Minibinder design against a polyketide cyclase / dehydrase and lipid transport protein

The chemical problem at this site was how to cover a surface crowded with charges of both signs and broken by only a few hydrophobic side chains. Burying a charged group costs it its contact with water, which a binder has to repay with suitable partners. The site spans strands, loops and a helical stretch of a polyketide cyclase / dehydrase and lipid transport protein from Intrasporangiaceae, and the sequence used may be a single domain of it.

Target sequence: MRVGRVDVVDDTFVRGPAEDVRTALDARGLPDPGTAGWPRGCGVEEVEDRGAKGVRWVSTGRLVGSMEIWLEPVPGGTLVHHYVRGAGRHPWRSPATLARDHTVGWKRLVHEVKDEIEGRAQTAG

Starting minibinder, 81 residues: MSIVDKFERFARRAIRRGRKLVYLFDVRARDGREDSLTVDIRDREELRVFADRLRRNYEVRARFRAGDIDGLDDFDFFALR

Backbone model:
């Protein structure tokens, strides 16, 4: 059992309103463990829905802790903050590997959202 | 030259060459918490936003690393000078 801290802090700028970002994230099934790069063997439960401000979850299993998406309105768009804080409990993956794998999965998902929203703005414009 | 200044120079060059990169920093936040921060930089506006945030909110501990956004399936950070 590889036990230790998992900490992810990620920022992504999206040129669009927070409501659109939230809608696009929801459409992609967040927080589906297989979709957003969560470690397999994790349960994830929503504990607070803040609407356009974001969502908070707790996780269990191979990653025990908390997760958050915070959508901060800024000039020109939305700054998408993602936080994961917890303990990795994977049989053979280190906490650093869990953090890296999650970051890759998250970036893939949030880049799809960014490209979708910013592509609409270009074509609508 | 600070680490953030080096990052900005590198990122401006990457942007001019059309590279879309993710950057990883080892940082200490103002409250003393040590974190690994990843940021997405695709153009000059994003660079301005994140460079300002790094300077205001973090002490950057060491050199930074970068990875190619378009290659996320084989995403590896590489060290930069």
């Amino acid at each position: 059992m590889r036990v230790g801290r998992v900490d992810v802090v990620d920022d992504t700028f999206v040129r669009g309103p927070a409501e659109d970002v939230r809608t696009a994230l929801d459409a992609r099934g967040l927080p589906d463990p297989g979709t957003a790069g969560w470690p397999r063997g994790c349960g994830v439960e929503e504990v607070e829905d803040r609407g356009a401000k974001g969502v908070r979850w707790v996780s269990t299993g191979r990653l025990v802790g908390s997760m958050e998406i915070w959508l901060e309105p800024v000039p020109g768009g939305t700054l998408v903050h993602h936080y994961v804080r917890g303990a990795g409990r994977h049989p053979w993956r280190s906490p650093a590997t869990l953090a890296r794998d999650h970051t890759v999965g998250w970036k893939r998902l949030v880049h799809e959202v960014k490209d979708e929203i910013e592509g609409r703005a270009q074509t609508a414009g | 030259m600070s680490i953030v200044d080096k990052f900005e120079r590198f990122a401006r060059r990457a942007i001019r060459r059309g590279r879309k990169l993710v950057y990883l920093f080892d940082v200490r936040a103002r409250d003393g918490r040590e974190d690994s921060l990843t940021v997405d930089i695709r153009d000059r506006e994003e660079l301005r936003v994140f460079a300002d945030r790094l300077r205001r909110n973090y002490e950057v501990r060491a050199r930074f690393r970068a990875g190619d956004i378009d290659g996320l399936d084989d995403f590896d950070f590489f060290a930069l000078r």

All structures and effects on binding were computed, not measured. Each variant was made from the parent, meaning the best design up to that point.

In the starting model, the binder's second strand paired with a target strand through backbone hydrogen bonds from binder Thr38 to target Val9 and Asp11. The binder's second helix lay across target Phe13 and Leu79, while its loops reached toward the target's helical residues.

Introducing p.Ile69Leu, in a loop toward the binder's C terminus, left predicted affinity essentially unchanged. Isoleucine had rested against target His111, and leucine did the same, suggesting that this contact was indifferent to where the side chain branched. The parent was kept.

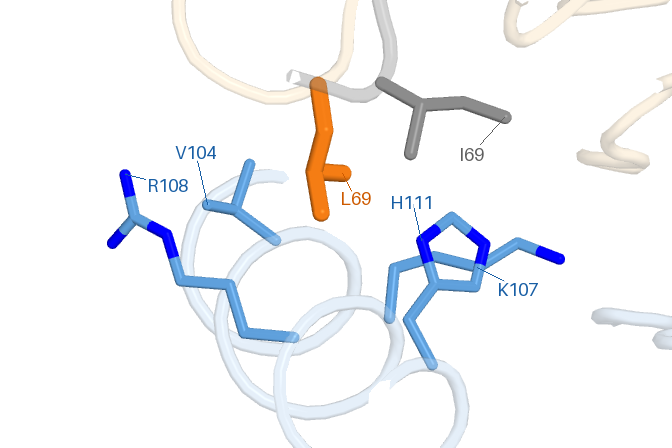
Binder mutation p.Ile69Leu, with the old side chain in gray, the new one in orange, and target Val104, Lys107, Arg108 and His111 in blue. Each close-up shows one of several predicted models, with close polar atoms joined by dashes; the text follows the consensus of the predictions, so the two can differ.

With p.Asp43Trp, in the loop between the binder's second strand and second helix, the variant ranked lower than the parent. The aspartate had formed a salt bridge with target Arg15. The variant could not be placed reliably, so its contacts are unknown, but trading a charge partner for a bulky neutral ring was a plausible cause of the loss.

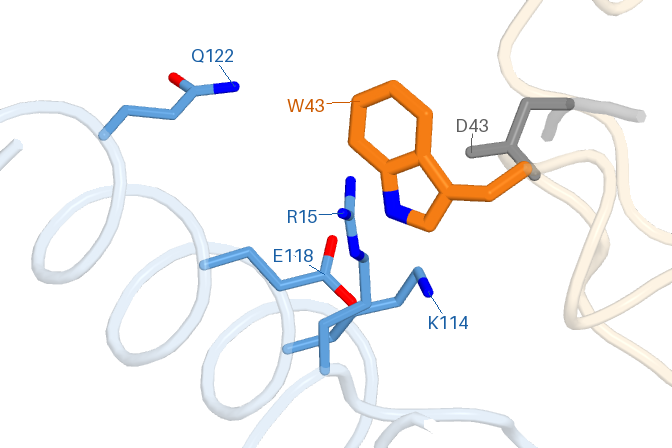
Binder mutation p.Asp43Trp with target Arg15, Lys114, Glu118 and Gln122.

The neighboring mutation p.Arg42Asp was predicted to destabilize the complex severely. Binder Arg42 had lain along target Lys114 and paired its charge with target Asp115. No trustworthy binding arrangement emerged for the variant. Aspartate presumably lacked the reach for that packing and offered a like charge to Asp115, and arginine stayed in the parent.

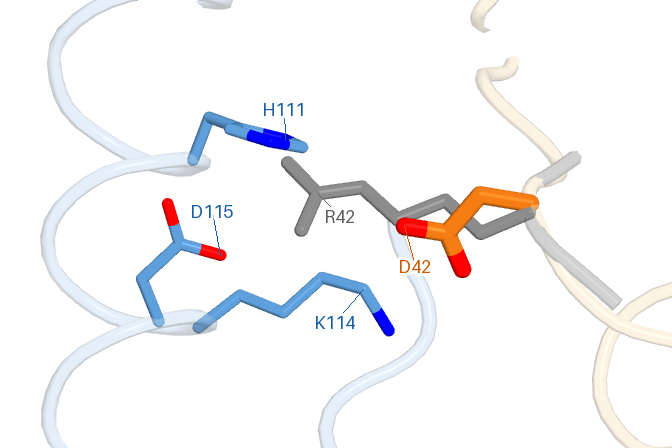
Binder mutation p.Arg42Asp with target His111, Lys114 and Asp115.

In the binder's second helix, p.Phe50Leu brought neither a predicted gain nor a loss. The phenylalanine ring had covered target Asp11, Thr12, Phe13 and Leu79, whereas leucine only grazed Asp11 and Leu79. Elsewhere, binder Leu37 gained contact with target Asp10, and binder Val49 with target Phe13, which may have made up for the smaller side chain. The mutation was not adopted.

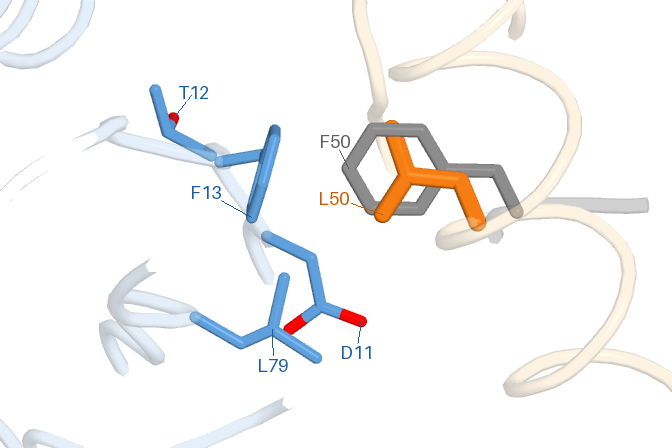
Binder mutation p.Phe50Leu with target Asp11, Thr12, Phe13 and Leu79.

The predicted effect of p.Leu37Phe, on the binder's second strand, was strongly negative. Leucine had sat against target Val9, right beside the backbone hydrogen bonds joining the two proteins. The variant's placement was too uncertain to interpret, but a larger, rigid ring may have kept the strands from approaching closely enough to pair.

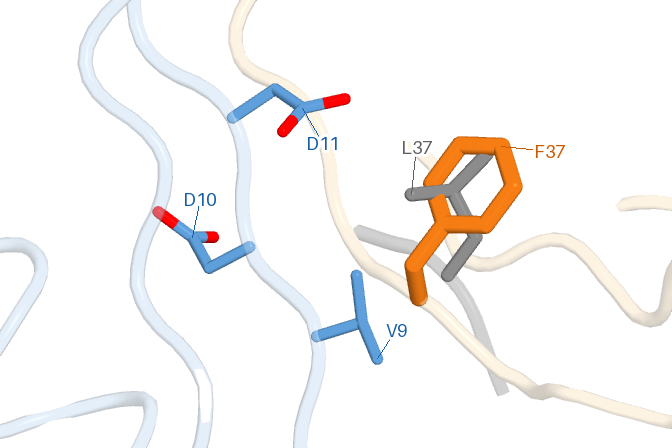
Binder mutation p.Leu37Phe with target Val9, Asp10 and Asp11.

Predicted affinity decreased with p.Phe50Arg in the binder's second helix. Arginine might seem a natural partner for target Asp11, yet the model found no well-defined complex. The phenylalanine had also touched the hydrophobic target residues Phe13 and Leu79. Since leucine had been tolerated, the likelier difficulty was the burial of a charge there, more than the loss of the ring.

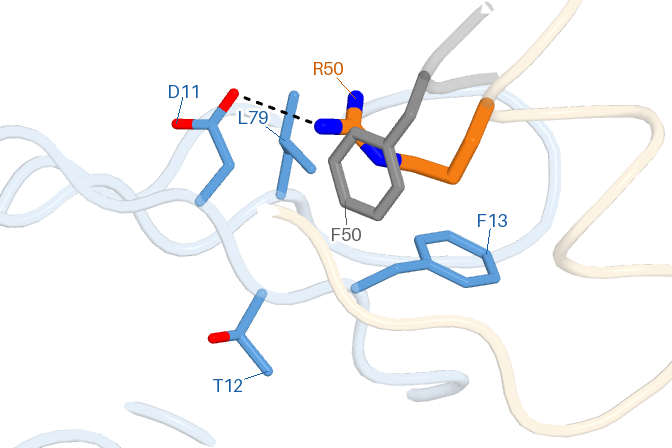
Binder mutation p.Phe50Arg with target Asp11, Thr12, Phe13 and Leu79.

On the binder's second strand, p.Asp40Trp produced a large predicted loss. Aspartate had fitted against target Thr12 and Lys107, where the target's strand and helix run close together. Tryptophan was probably too big for this space, although no dependable model of the bound variant was available to confirm it. The starting design remained the parent.

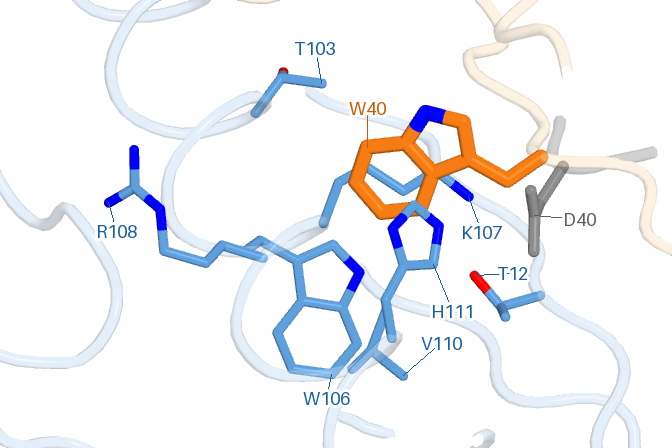
Binder mutation p.Asp40Trp, with the variant laid onto the parent's pose, among target residues including Thr12, Trp106, Lys107 and His111.

A variant combining p.Glu46Asp and p.Arg53Tyr, both in the binder's second helix, ranked far higher and became the parent. At binder position 46, the shorter aspartate kept the salt bridges to target Arg15 and Lys114, remained near the like charge of target Glu118, and gave up contact with target Phe13. At position 53, arginine had formed salt bridges with target Asp11 and Glu72. Tyrosine lost these, kept the contact with target Leu79 and added one with target His81.

The surrounding interface shifted as well. Binder Leu37 now met target Asp10 and Asp11, binder Val49 met target Phe13, and binder Asp35 was no longer close to the like charge of target Asp7. A shorter acid has less flexibility to lose on binding, and an aromatic ring may suit the Leu79 and His81 surface better than arginine does. Because the mutations came together, neither can be credited alone.

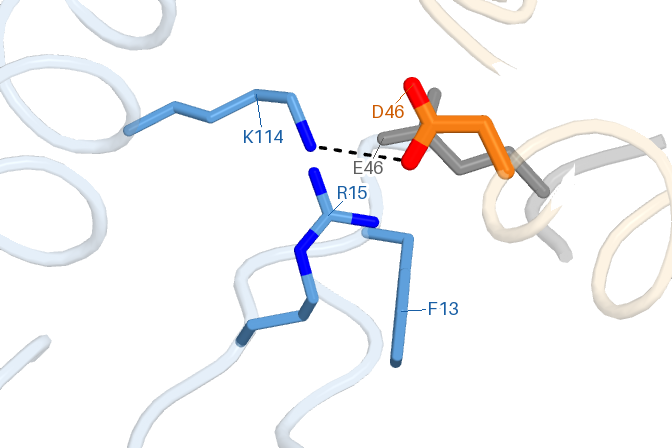
Binder mutation p.Glu46Asp with target Phe13, Arg15 and Lys114.

In this background, the strand mutation p.Asp40Gln sharply decreased predicted affinity. The parent's Asp40 lay against target Lys107 and His111 and was hydrogen-bonded to the histidine. Glutamine can also form hydrogen bonds, but the variant had no reliable position on the target. Like tryptophan, it both added length and removed a charge, so these results alone could not separate the two explanations.

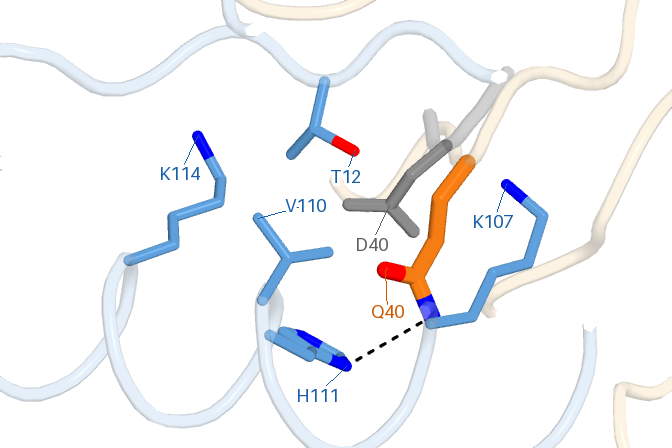
Binder mutation p.Asp40Gln with target Thr12, Lys107, Val110, His111 and Lys114.

When p.Phe50Leu was made in the helix now carrying Asp46 and Tyr53, it was predicted to stabilize the complex and was carried forward. Of the ring's contacts with target Asp11, Thr12, Phe13 and Leu79, leucine retained only Asp11. Binder Tyr53 also settled against target Asp11, while binder Leu37 drew away from target Asp10 and Asp11. These contacts do not readily explain a gain, though a smaller residue one turn from Tyr53 may have left the tyrosine more room. The same mutation had been neutral in the starting design, so its effect depended on the surrounding sequence.

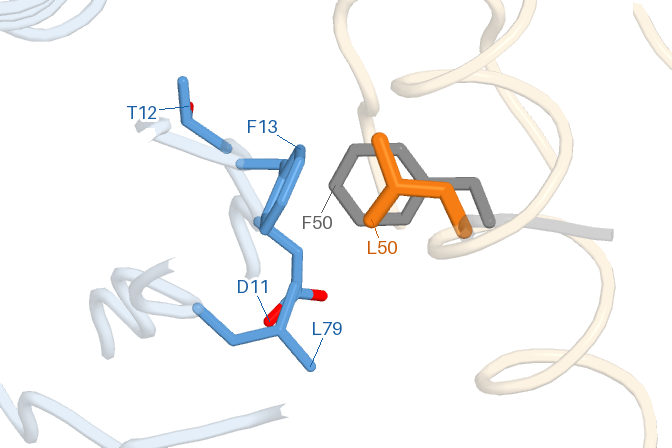
Binder mutation p.Phe50Leu beside target Asp11, Thr12, Phe13 and Leu79.

Near the start of that helix, p.Asp46Ala gave a variant that ranked far lower. In this parent, binder Asp46 formed a salt bridge with target Lys114 while lying near target Glu118. With alanine, the binding geometry became uncertain. The salt bridge apparently mattered more than any relief from repulsion by Glu118, and the aspartate was retained.

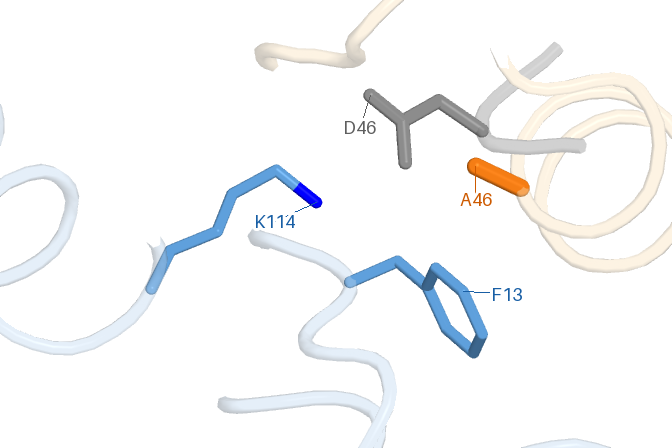
Binder mutation p.Asp46Ala with target Phe13 and Lys114.

The predicted effect of p.Asp40Ser, on the pairing strand, was positive, and this variant became the parent. Like aspartate, serine touched target His111 and hydrogen-bonded to it, and it also turned the packing contact with target Lys107 into a hydrogen bond. A negative charge was therefore not required at binder position 40. Taken with the tryptophan and glutamine results, this pointed to a cramped site suited to a small polar side chain.

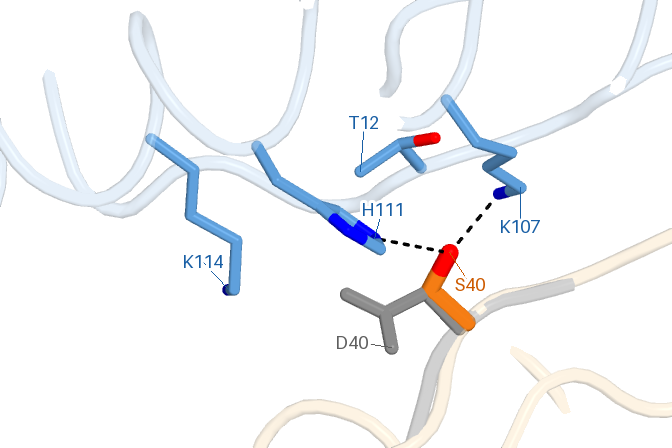
Binder mutation p.Asp40Ser with target Thr12, Lys107, His111 and Lys114.

Together, p.Val49Ile in the binder's second helix and p.Ala62Gly in a loop ranked about level with the parent. Isoleucine preserved valine's contact with target Phe13 and extended to target Val74, while binder position 62 had no consistent contact with the target before or after. The added packing may have been worth little, or the flexibility of glycine may have offset it. Neither mutation was kept.

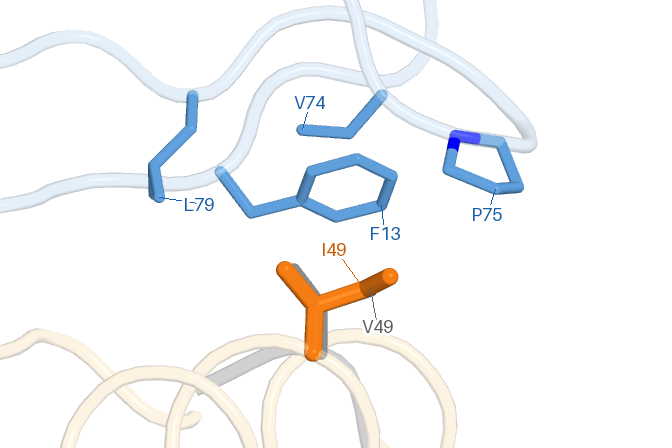
Binder mutation p.Val49Ile with target Phe13, Val74, Pro75 and Leu79.

Made on the current parent, the loop mutation p.Ile69Leu again had no appreciable predicted effect. Both side chains leaned on target His111, as they had in the starting background, and the changes elsewhere had apparently created no preference between them. Isoleucine stayed.

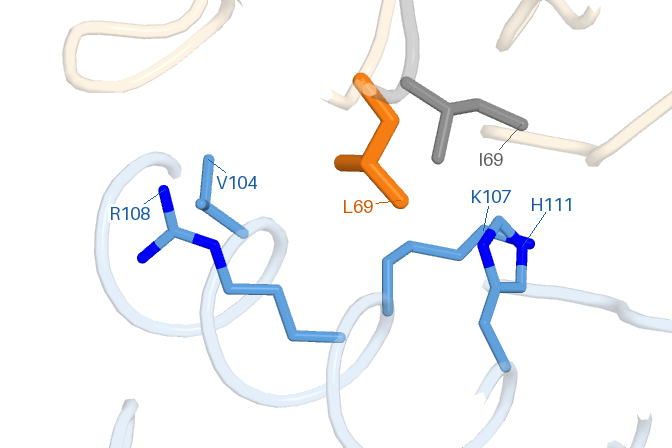
Binder mutation p.Ile69Leu with target Val104, Lys107, Arg108 and His111.

Closer to the binder's C terminus, the loop mutation p.Phe75Leu was predicted neither to stabilize nor to destabilize the complex. Phenylalanine only brushed target Arg100 in the parent, and leucine made no persistent contact, so there was probably little to lose. The parent was unchanged.

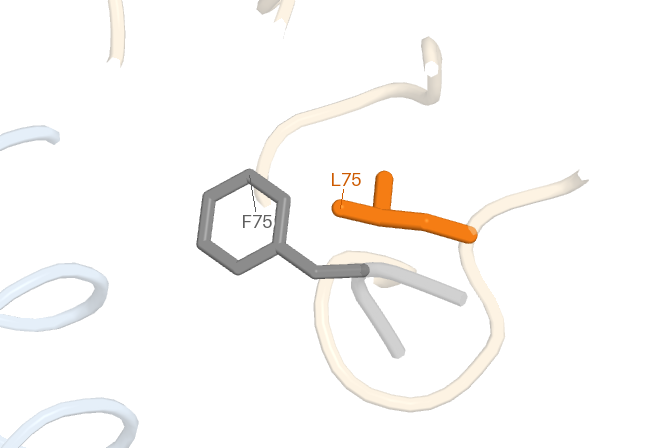
Binder mutation p.Phe75Leu, with the parent laid onto the variant's pose and no target residue close enough to be drawn.

At the same position, p.Phe75Tyr left predicted affinity about where it was. Tyrosine lost the glancing contact with target Arg100 and found no lasting partner on the target. A salt bridge appeared between binder Asp70 and target Arg108 without evident benefit, perhaps because exposed charge pairs compete with water. The mutation was not carried forward.

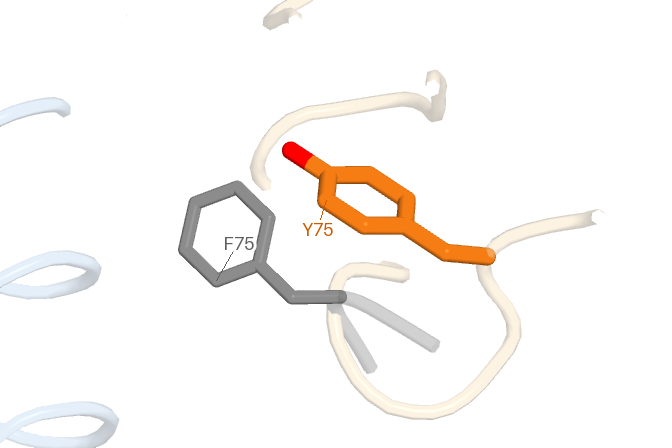
Binder mutation p.Phe75Tyr, with the parent superposed on the variant's pose and no target residue near enough to be shown.

The best design overall carried p.Asp40Ser, p.Glu46Asp, p.Phe50Leu and p.Arg53Tyr. It ranked far higher than the starting design, and its interface was predicted with confidence.

Final sequence: MSIVDKFERFARRAIRRGRKLVYLFDVRARDGREDSLTVSIRDREDLRVLADYLRRNYEVRARFRAGDIDGLDDFDFFALR

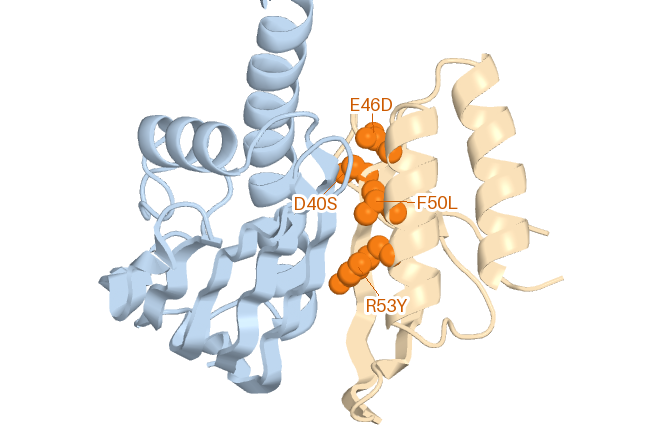
The whole final complex, with the target in pale blue, the binder in pale orange and the side chains that differ from the start as orange spheres.

The predictions favored a binder that pairs a strand with target Val9 and Asp11 through the backbone of Thr38, with side chains of modest size on either side: leucine at position 37 against target Val9, and a small hydrogen-bonding residue, preferably serine, at position 40 against target Lys107 and His111. Just beyond the strand they favored complementary charges, with binder Arg42 facing target Asp115, binder Asp43 facing target Arg15, and an acid at binder position 46 facing target Arg15 and Lys114.

Along the second helix, the preferred design presented uncharged side chains, with binder Val49 on target Phe13 and binder Leu50 and Tyr53 together covering target Asp11, Leu79 and His81. Leucine was favored over phenylalanine only once Asp46 and Tyr53 were present. Binder positions 69 and 75 accepted conservative mutations without a predicted gain. The predictions argued against an aromatic ring at position 37, a long or bulky residue at 40, arginine at 50, and removing or reversing the charges at 42, 43 and 46.